The target is ribosomal RNA large subunit methyltransferase H, a bacterial enzyme that methylates ribosomal RNA. Its site here combines helices bearing nonpolar and charged side chains with loops that expose backbone groups.

Target sequence: MALKLKILTVGTPDRWAKSAVEHWRRRIEVFAEIELDFLRIHRKHKPSDVILKRMGDYPVALTITGEQLTSRDWAKFLERAKFENFSPVFIIGGADGLPRDVIEKCRRKISLAPITLQHEVALIVLMEQIFRGLSINAGTPYHRHSDDIGGK

The starting design is a helical minibinder of 70 residues: SLEEFERRFNRDQLETLADVAYLIAEYAADDDDVDDEALREFVRRMLSDPDNPEDAEALLQYVRRYFRNN

Backbone model:
Amino acid sequence: MALKLKILTVGTPDRWAKSAVEHWRRRIEVFAEIELDFLRIHRKHKPSDVILKRMGDYPVALTITGEQLTSRDWAKFLERAKFENFSPVFIIGGADGLPRDVIEKCRRKISLAPITLQHEVALIVLMEQIFRGLSINAGTPYHRHSDDIGGK
Amino acid sequence: SLEEFERRFNRDQLETLADVAYLIAEYAADDDDVDDEALREFVRRMLSDPDNPEDAEALLQYVRRYFRNN
């Protein structure tokens, strides 16, 4: 069974971001199924209510204070998801970040960077880090700083 | 300082940020080469926190060094 991934992000990407997102989506799709869900939250709805309904069984919060993963850490996580048959749902917040009740219900908290990224940039950074992890698991030479082979 | 900034990241995170900055600048440049002003603007847009202007400058310095070496 193929590895299935989902990304929930609040807002829609600008034109430049759509091109970059498509660039990485094609690369990820060599190794995994990936769904992008661009949430539109009306002013009358609580953002947390909308997100909670879509989080699935393995929600992963992307927060500045989460665990900072190396590419090999990403590879291990994605390999575990495949062999333990769960589908991670990565959640990127909007300008105000993720609601605390959403974060509290996530199975894991990951930091893409210890700086606050604009949400479209966070999406592209996430997709590249996923691809680096998938490439490591597949044994393909994308990860440029593989200390285990060249620099051991 | 740039060194203090870099210490907050692992190496893979820094590489990803530099690659993304380059990709974004390339998409914005159309037929032109990426220039320094375009790169400054995209680094500024990468960061959403106005309370950390030092982070924007440090990231820009890192990305410039990355491009110079590649």
């Amino acid at each position: 069974m193929a590895l299935k991934l989902k990304i929930l992000t609040v807002g829609t990407p600008d034109r430049w971001a759509k091109s970059a997102v498509e660039h990485w989506r094609r690369r990820i799709e060599v190794f995994a199924e990936i769904e992008l869900d661009f949430l539109r939250i009306h002013r009358k709805h609580k953002p947390s209510d909308v997100i909670l309904k879509r989080m699935g069984d393995y929600p992963v919060a992307l927060t500045i204070t989460g665990e900072q993963l190396t590419s090999r850490d990403w590879a291990k996580f994605l390999e575990r998801a495949k062999f333990e048959n769960f589908s991670p749902v990565f959640i990127i917040g909007g300008a105000d970040g993720l609601p605390r009740d959403v974060i509290e219900k996530c199975r894991r908290k990951i930091s893409l960077a210890p700086i606050t990224l604009q949400h479209e940039v966070a999406l592209i950074v996430l997709m590249e880090q996923i691809f680096r992890g998938l490439s490591i698991n597949a044994g393909t030479p994308y990860h440029r700083h593989s200390d285990d082979i060249g620099g051991k | 300082s740039l060194e203090e900034f870099e210490r907050r990241f692992n190496r893979d995170q820094l590489e990803t940020l530099a690659d993304v900055a380059y990709l974004i600048a390339e998409y914005a440049a159309d037929d032109d080469d990426v220039d320094d002003e375009a790169l400054r603007e995209f680094v500024r847009r990468m960061l959403s926190d106005p309370d950390n202007p030092e982070d924007a400058e440090a990231l820009l310095q890192y990305v410039r060094r990355y491009f110079r070496n590649n």

All structures and binding effects come from computer models, not measurements. Target residues are called such, and all others belong to the binder.

## Mutant 1

How does R8V+R45Y+D49I compare with the start?

It ranks far worse. Originally, R8 in helix 1 lies against target P114, R45 in helix 3 grazes target Q118 and V121, and loop residue D49 meets target T116. The mutant cannot be placed reliably, so the cause stays unclear. The start remains the current lead.

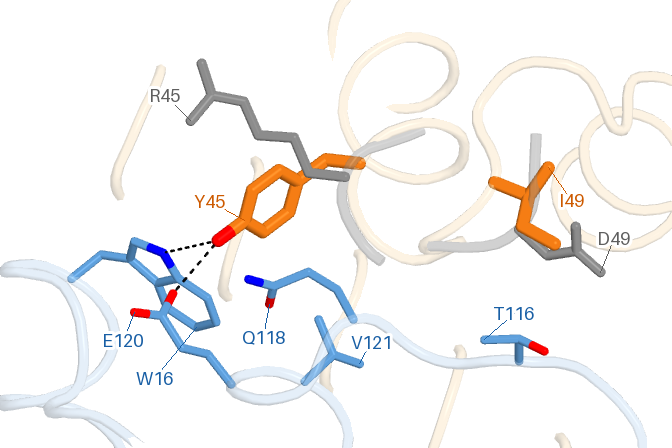
R45Y and D49I appear with old side chains in gray, new ones in orange, and target residues including T116, Q118 and V121 in blue. Throughout, dashed lines are the polar contacts of just the one model drawn; the discussion ignores those that don't recur across predictions.

## Mutant 2

What does T16S+Y27M do?

It is predicted to boost binding and becomes the current lead. Both positions lie in helix 2. Serine gives up threonine's contact with target V125, keeps the hydrogen bond to target R132 and adds one to target E128. Methionine retains tyrosine's contacts with target S19 and A20 and also reaches target H23. A smaller hydroxyl residue and a flexible chain may fit these surfaces better, though neither is tested alone. Salt bridges from E15 to target R132 and D19 to target R144 are lost.

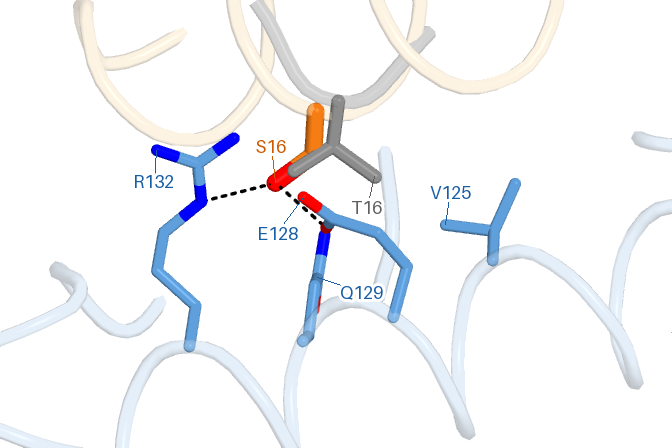
T16S is shown with target V125, E128, Q129 and R132.

## Mutant 3

Where does L23R+R45K+L59M rank?

It ranks worse than the current lead. In helix 2, R23 keeps leucine's contacts with target H23 and W24 but brings positive charge near target R27, a plausible penalty. Position 45 still meets target W16, while position 59 loses a marginal contact with target I115.

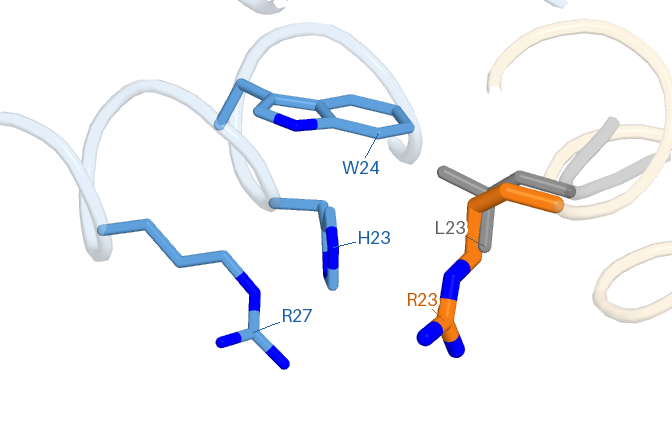
L23R is shown with target H23, W24 and R27.

## Mutant 4

How does the calculation treat N10R+D12Y+Y66Q?

It strongly disfavors this mutant. In the lead, loop residue N10 hydrogen-bonds to the backbone of target L69, D12 in helix 2 bonds to target S71, and Y66 in helix 4 brushes target H145. Bulkier residues may disrupt those bonds, but no dependable complex emerges to confirm it.

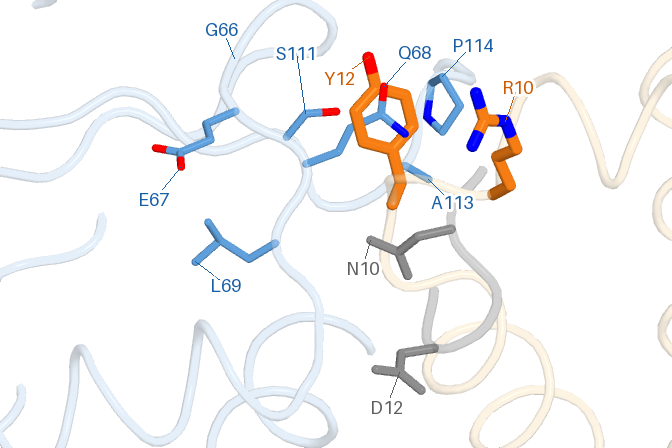
D12Y and N10R are overlaid on the lead's pose, with target Q68, L69 and S111.

## Mutant 5

What follows from P50A+Y66R?

The ranking is essentially unchanged, and the lead stays. Loop position 50 has no lasting target contact with either side chain, and position 66 trades a faint touch on target H145 for one on target S146. Both appear peripheral here.

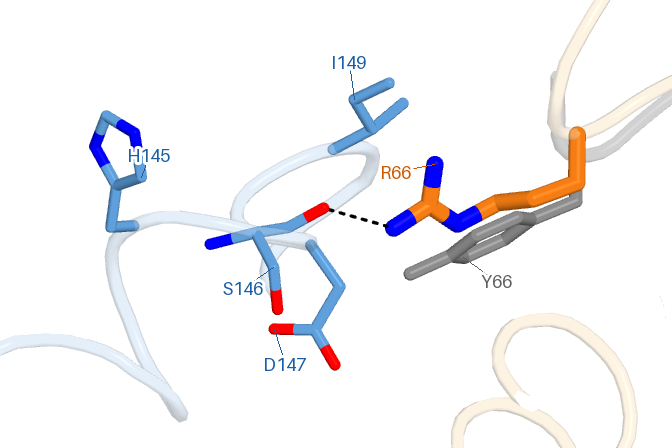
Y66R is shown with target H145, S146 and D147.

## Mutant 6

How does D12Q+Y66R fare?

It is predicted to diminish binding greatly. D12 hydrogen-bonds to both the backbone and side chain of target S71, whereas glutamine merely rests against that residue. Since Y66R is tolerated in mutant 5, D12Q is the likely cause. A short carboxylate seems well suited to the start of this target helix.

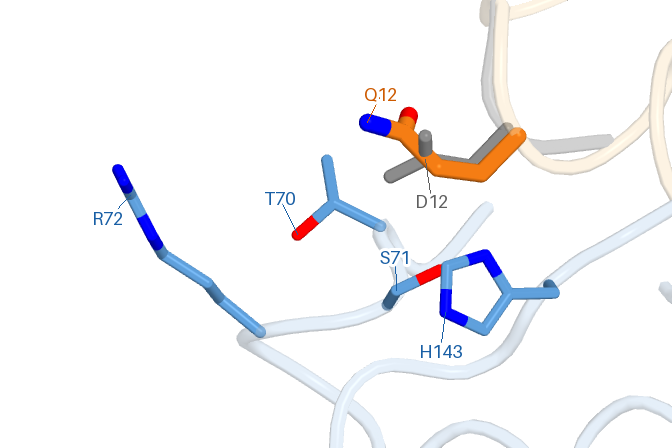
D12Q is shown with target T70, S71 and R72.

## Mutant 7

What happens with N10H+D12M+I24R?

It ranks far worse. Methionine cannot reproduce D12's bonds to target S71, and arginine puts a charge where I24, in helix 2, lies against target W16. N10, the partner of target L69, changes too. Without a trustworthy binding arrangement, any explanation is tentative.

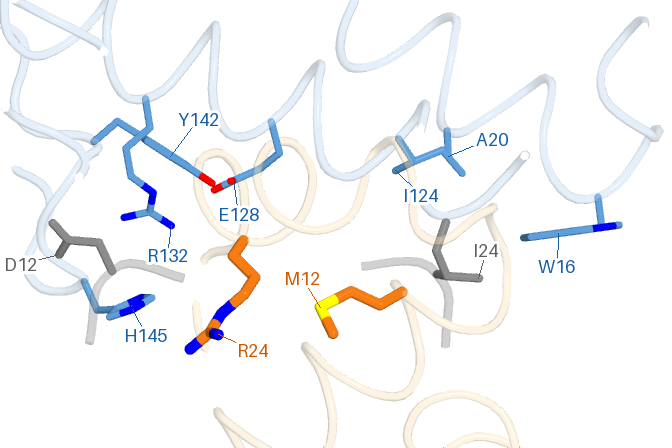
D12M and I24R are overlaid on the lead's pose, with target W16, I124 and E128.

## Mutant 8

What is predicted for F42L+L47Q+D49E?

Binding is expected to diminish sharply. In the lead's helix 3, F42 touches target W16 and L47 touches target I115, while nearby D49 skims target T116. Polar glutamine may suit I115 poorly, but the mutant's placement is too uncertain to tell.

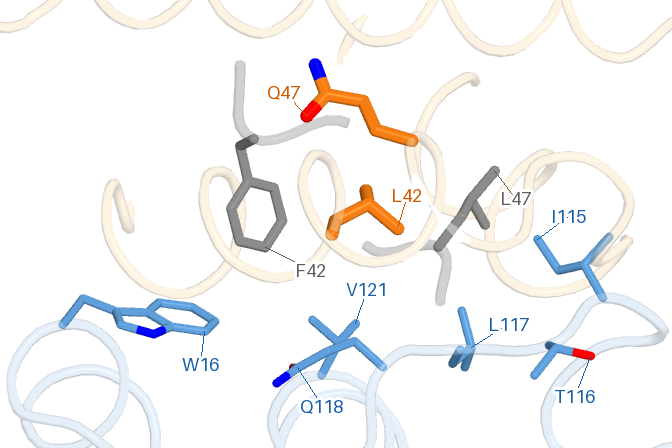
L47Q and F42L are overlaid on the lead's pose, with target W16, I115 and T116.

## Mutant 9

How does D12W+V20I+L47S compare?

It is heavily disfavored. Tryptophan touches target T70, S71 and D147 but lacks aspartate's hydrogen bonds. Serine only grazes target I115, where leucine made firm contact. I20, in helix 2, keeps valine's contacts with target I124, V125 and E128, making the other mutations likelier causes.

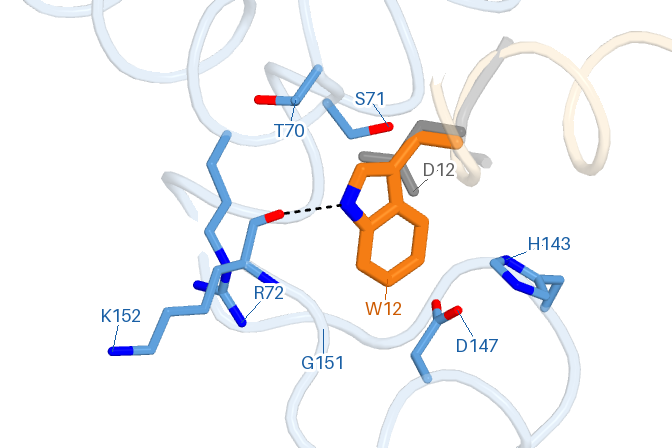
D12W is shown with target T70, S71 and D147.

## Mutant 10

Where does R8Y+F9H+L23I land?

It ranks far worse. Tyrosine loses R8's backbone hydrogen bond to target Q68 and its contact with target P114. Loop residue F9 spans target A113, P114 and I115, whereas histidine reaches only the proline. I23 preserves leucine's contacts, so the trouble probably lies at positions 8 and 9.

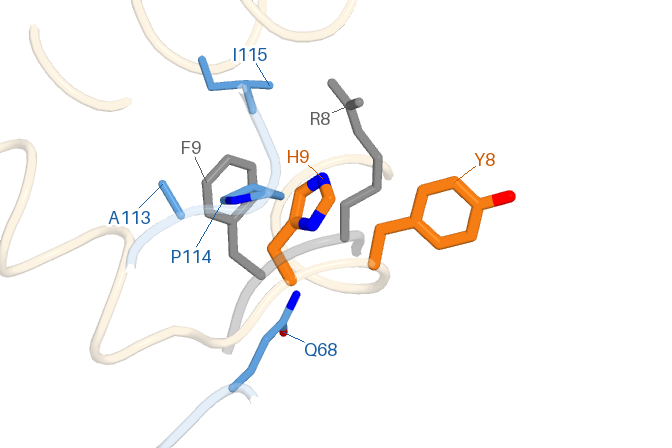
F9H and R8Y are shown with target Q68, A113, P114 and I115.

## Mutant 11

What about R8Q+F9H+D55L?

The calculation strongly disfavors it. R8 and F9 normally meet the target loop around P114, and D55 in helix 4 just brushes target I115. Poorer coverage of that loop is plausible, although the model finds no convincing placement.

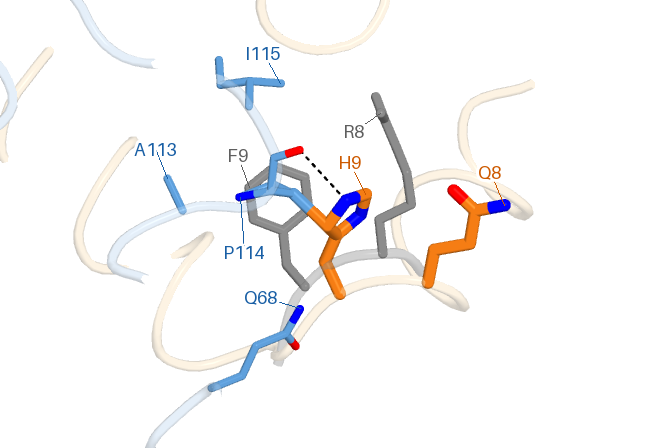
F9H and R8Q are shown with target Q68, A113, P114 and I115.

## Mutant 12

How does Q13R+L17V+Y66G rank?

It ranks far worse. In the lead's helix 2, Q13 hydrogen-bonds to target Q68 and the backbone of target S111 and L112, while L17 nestles against target L117 and V125. Y66 makes little contact. Arginine may be too long and valine too short, but there is no reliable complex to inspect.

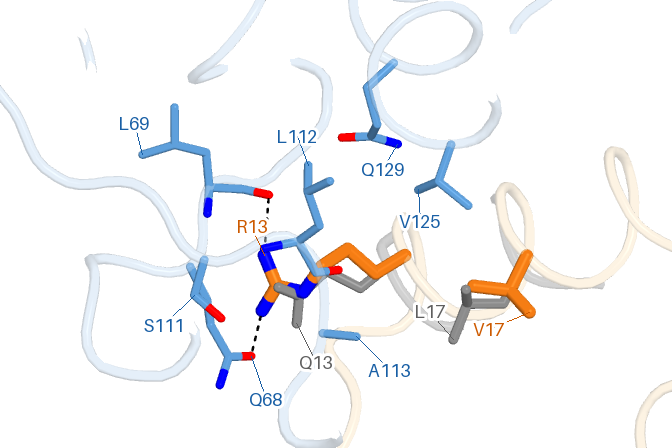
Q13R and L17V are shown with target Q68, S111, L112 and V125.

## Mutant 13

What is the effect of F9H+L23G+F42M?

It is predicted to diminish binding. Histidine again loses target A113 and I115, glycine abandons target H23 and W24, and methionine gives up target W16. Reduced nonpolar contact is a reasonable explanation, though the shares cannot be separated.

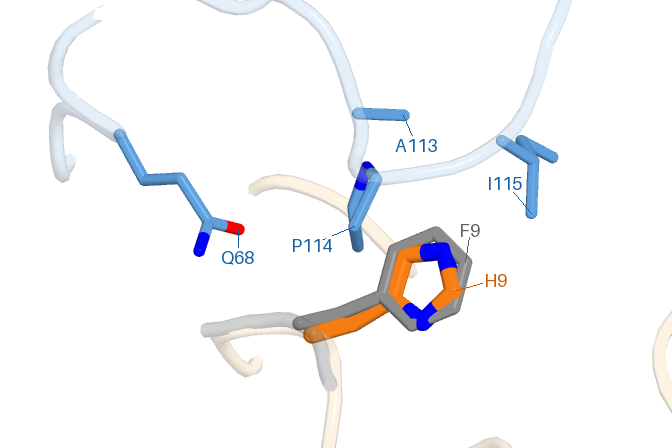
F9H is shown with target A113, P114 and I115.

## Mutant 14

How does E4A+N10T+F42I fare?

It ranks better and becomes the current lead. Threonine keeps asparagine's hydrogen bond to the backbone of target L69 and its contact with target T70, and adds contact with target Q68. Its compact, branched shape may help, but it is not tested alone. Position 4 in helix 1 has no stable target contact either way. I42 loses target W16, suggesting that this contact is dispensable.

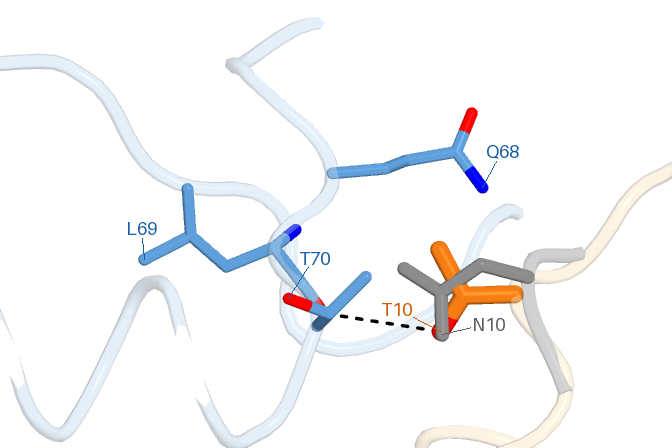
N10T is shown with target Q68, L69 and T70.

## Mutant 15

What does the calculation make of R8F+E15K+L23Y?

It disfavors this mutant. Phenylalanine touches target P114 but loses R8's hydrogen bond to that residue's backbone. In helix 2, K15 exchanges glutamate's faint contacts with target R132 and H143 for a bond to the backbone of target S146. Y23 keeps target A20 and H23 but loses target W24. Any of these changes could contribute.

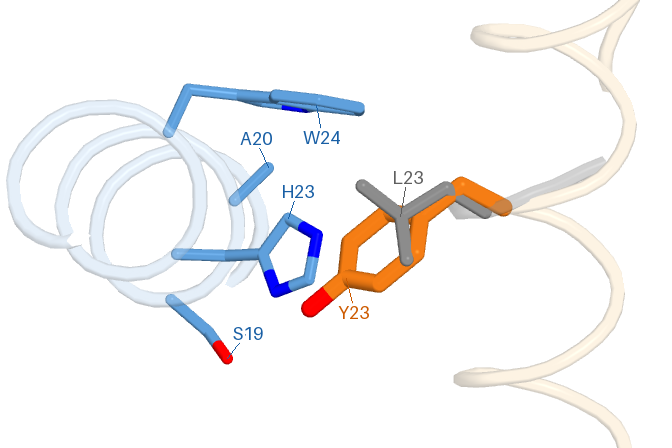
L23Y is shown with target A20, H23 and W24.

## Mutant 16

Where does P50A+A58D+N70R stand?

It is favored by the calculation and becomes the current lead. None of the original residues has a lasting target contact. Now A50 grazes target T116, D58 in helix 4 still makes none, and terminal R70 lies against target R144 despite their like charges. R8 and S48 also lose hydrogen bonds to target P114 and T116, respectively. The contacts do not explain the gain.

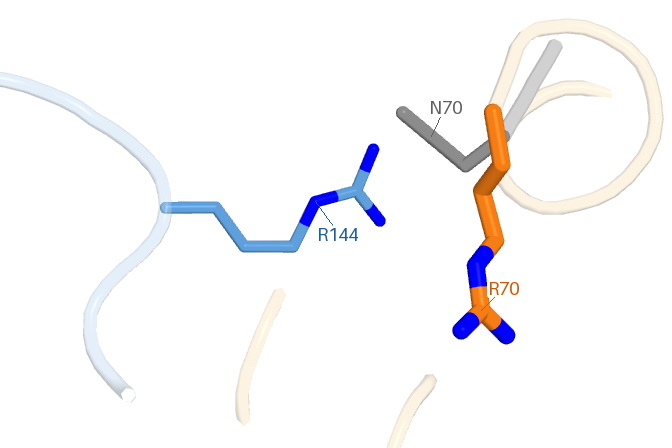
N70R is shown with target R144.

## The resulting design

The best design is mutant 16, carrying E4A+N10T+T16S+Y27M+F42I+P50A+A58D+N70R. It ranks far better than the start, and its interface is modelled with confidence.

Final sequence: SLEAFERRFTRDQLESLADVAYLIAEMAADDDDVDDEALREIVRRMLSDADNPEDAEDLLQYVRRYFRNR

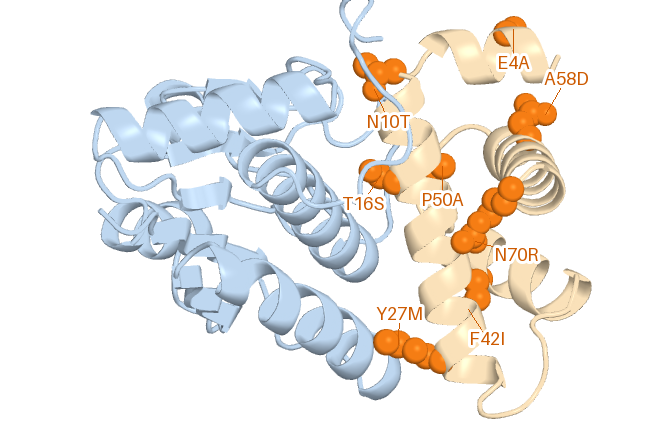
The final complex shows the target in pale blue and the binder in pale orange, with changed side chains as orange spheres.

## What this target wants

The predictions favor well-fitted polar groups along the target's exposed backbone: threonine at 10 for target L69, aspartate at 12 for target S71, and glutamine at 13 for target S111 and L112. D12 has the clearest support, while other preferences rest on combined mutations. The best design also keeps R8 beside target Q68, S16 bonded to target E128 and R132, and acidic E15 and D19 paired with target R132.

Nonpolar side chains carry much of the rest: F9 and L47 around target I115, L17 and V20 around target V125, M46 on target V121, and L23, I24 and M27 along the target helix spanning W16 to W24.

The calculation disfavors mutants with larger, uncharged residues at 12, polar replacements at 9 or 47, arginine at 13 or 24, or substitutes for R8 or L23, including positive charge near target R27.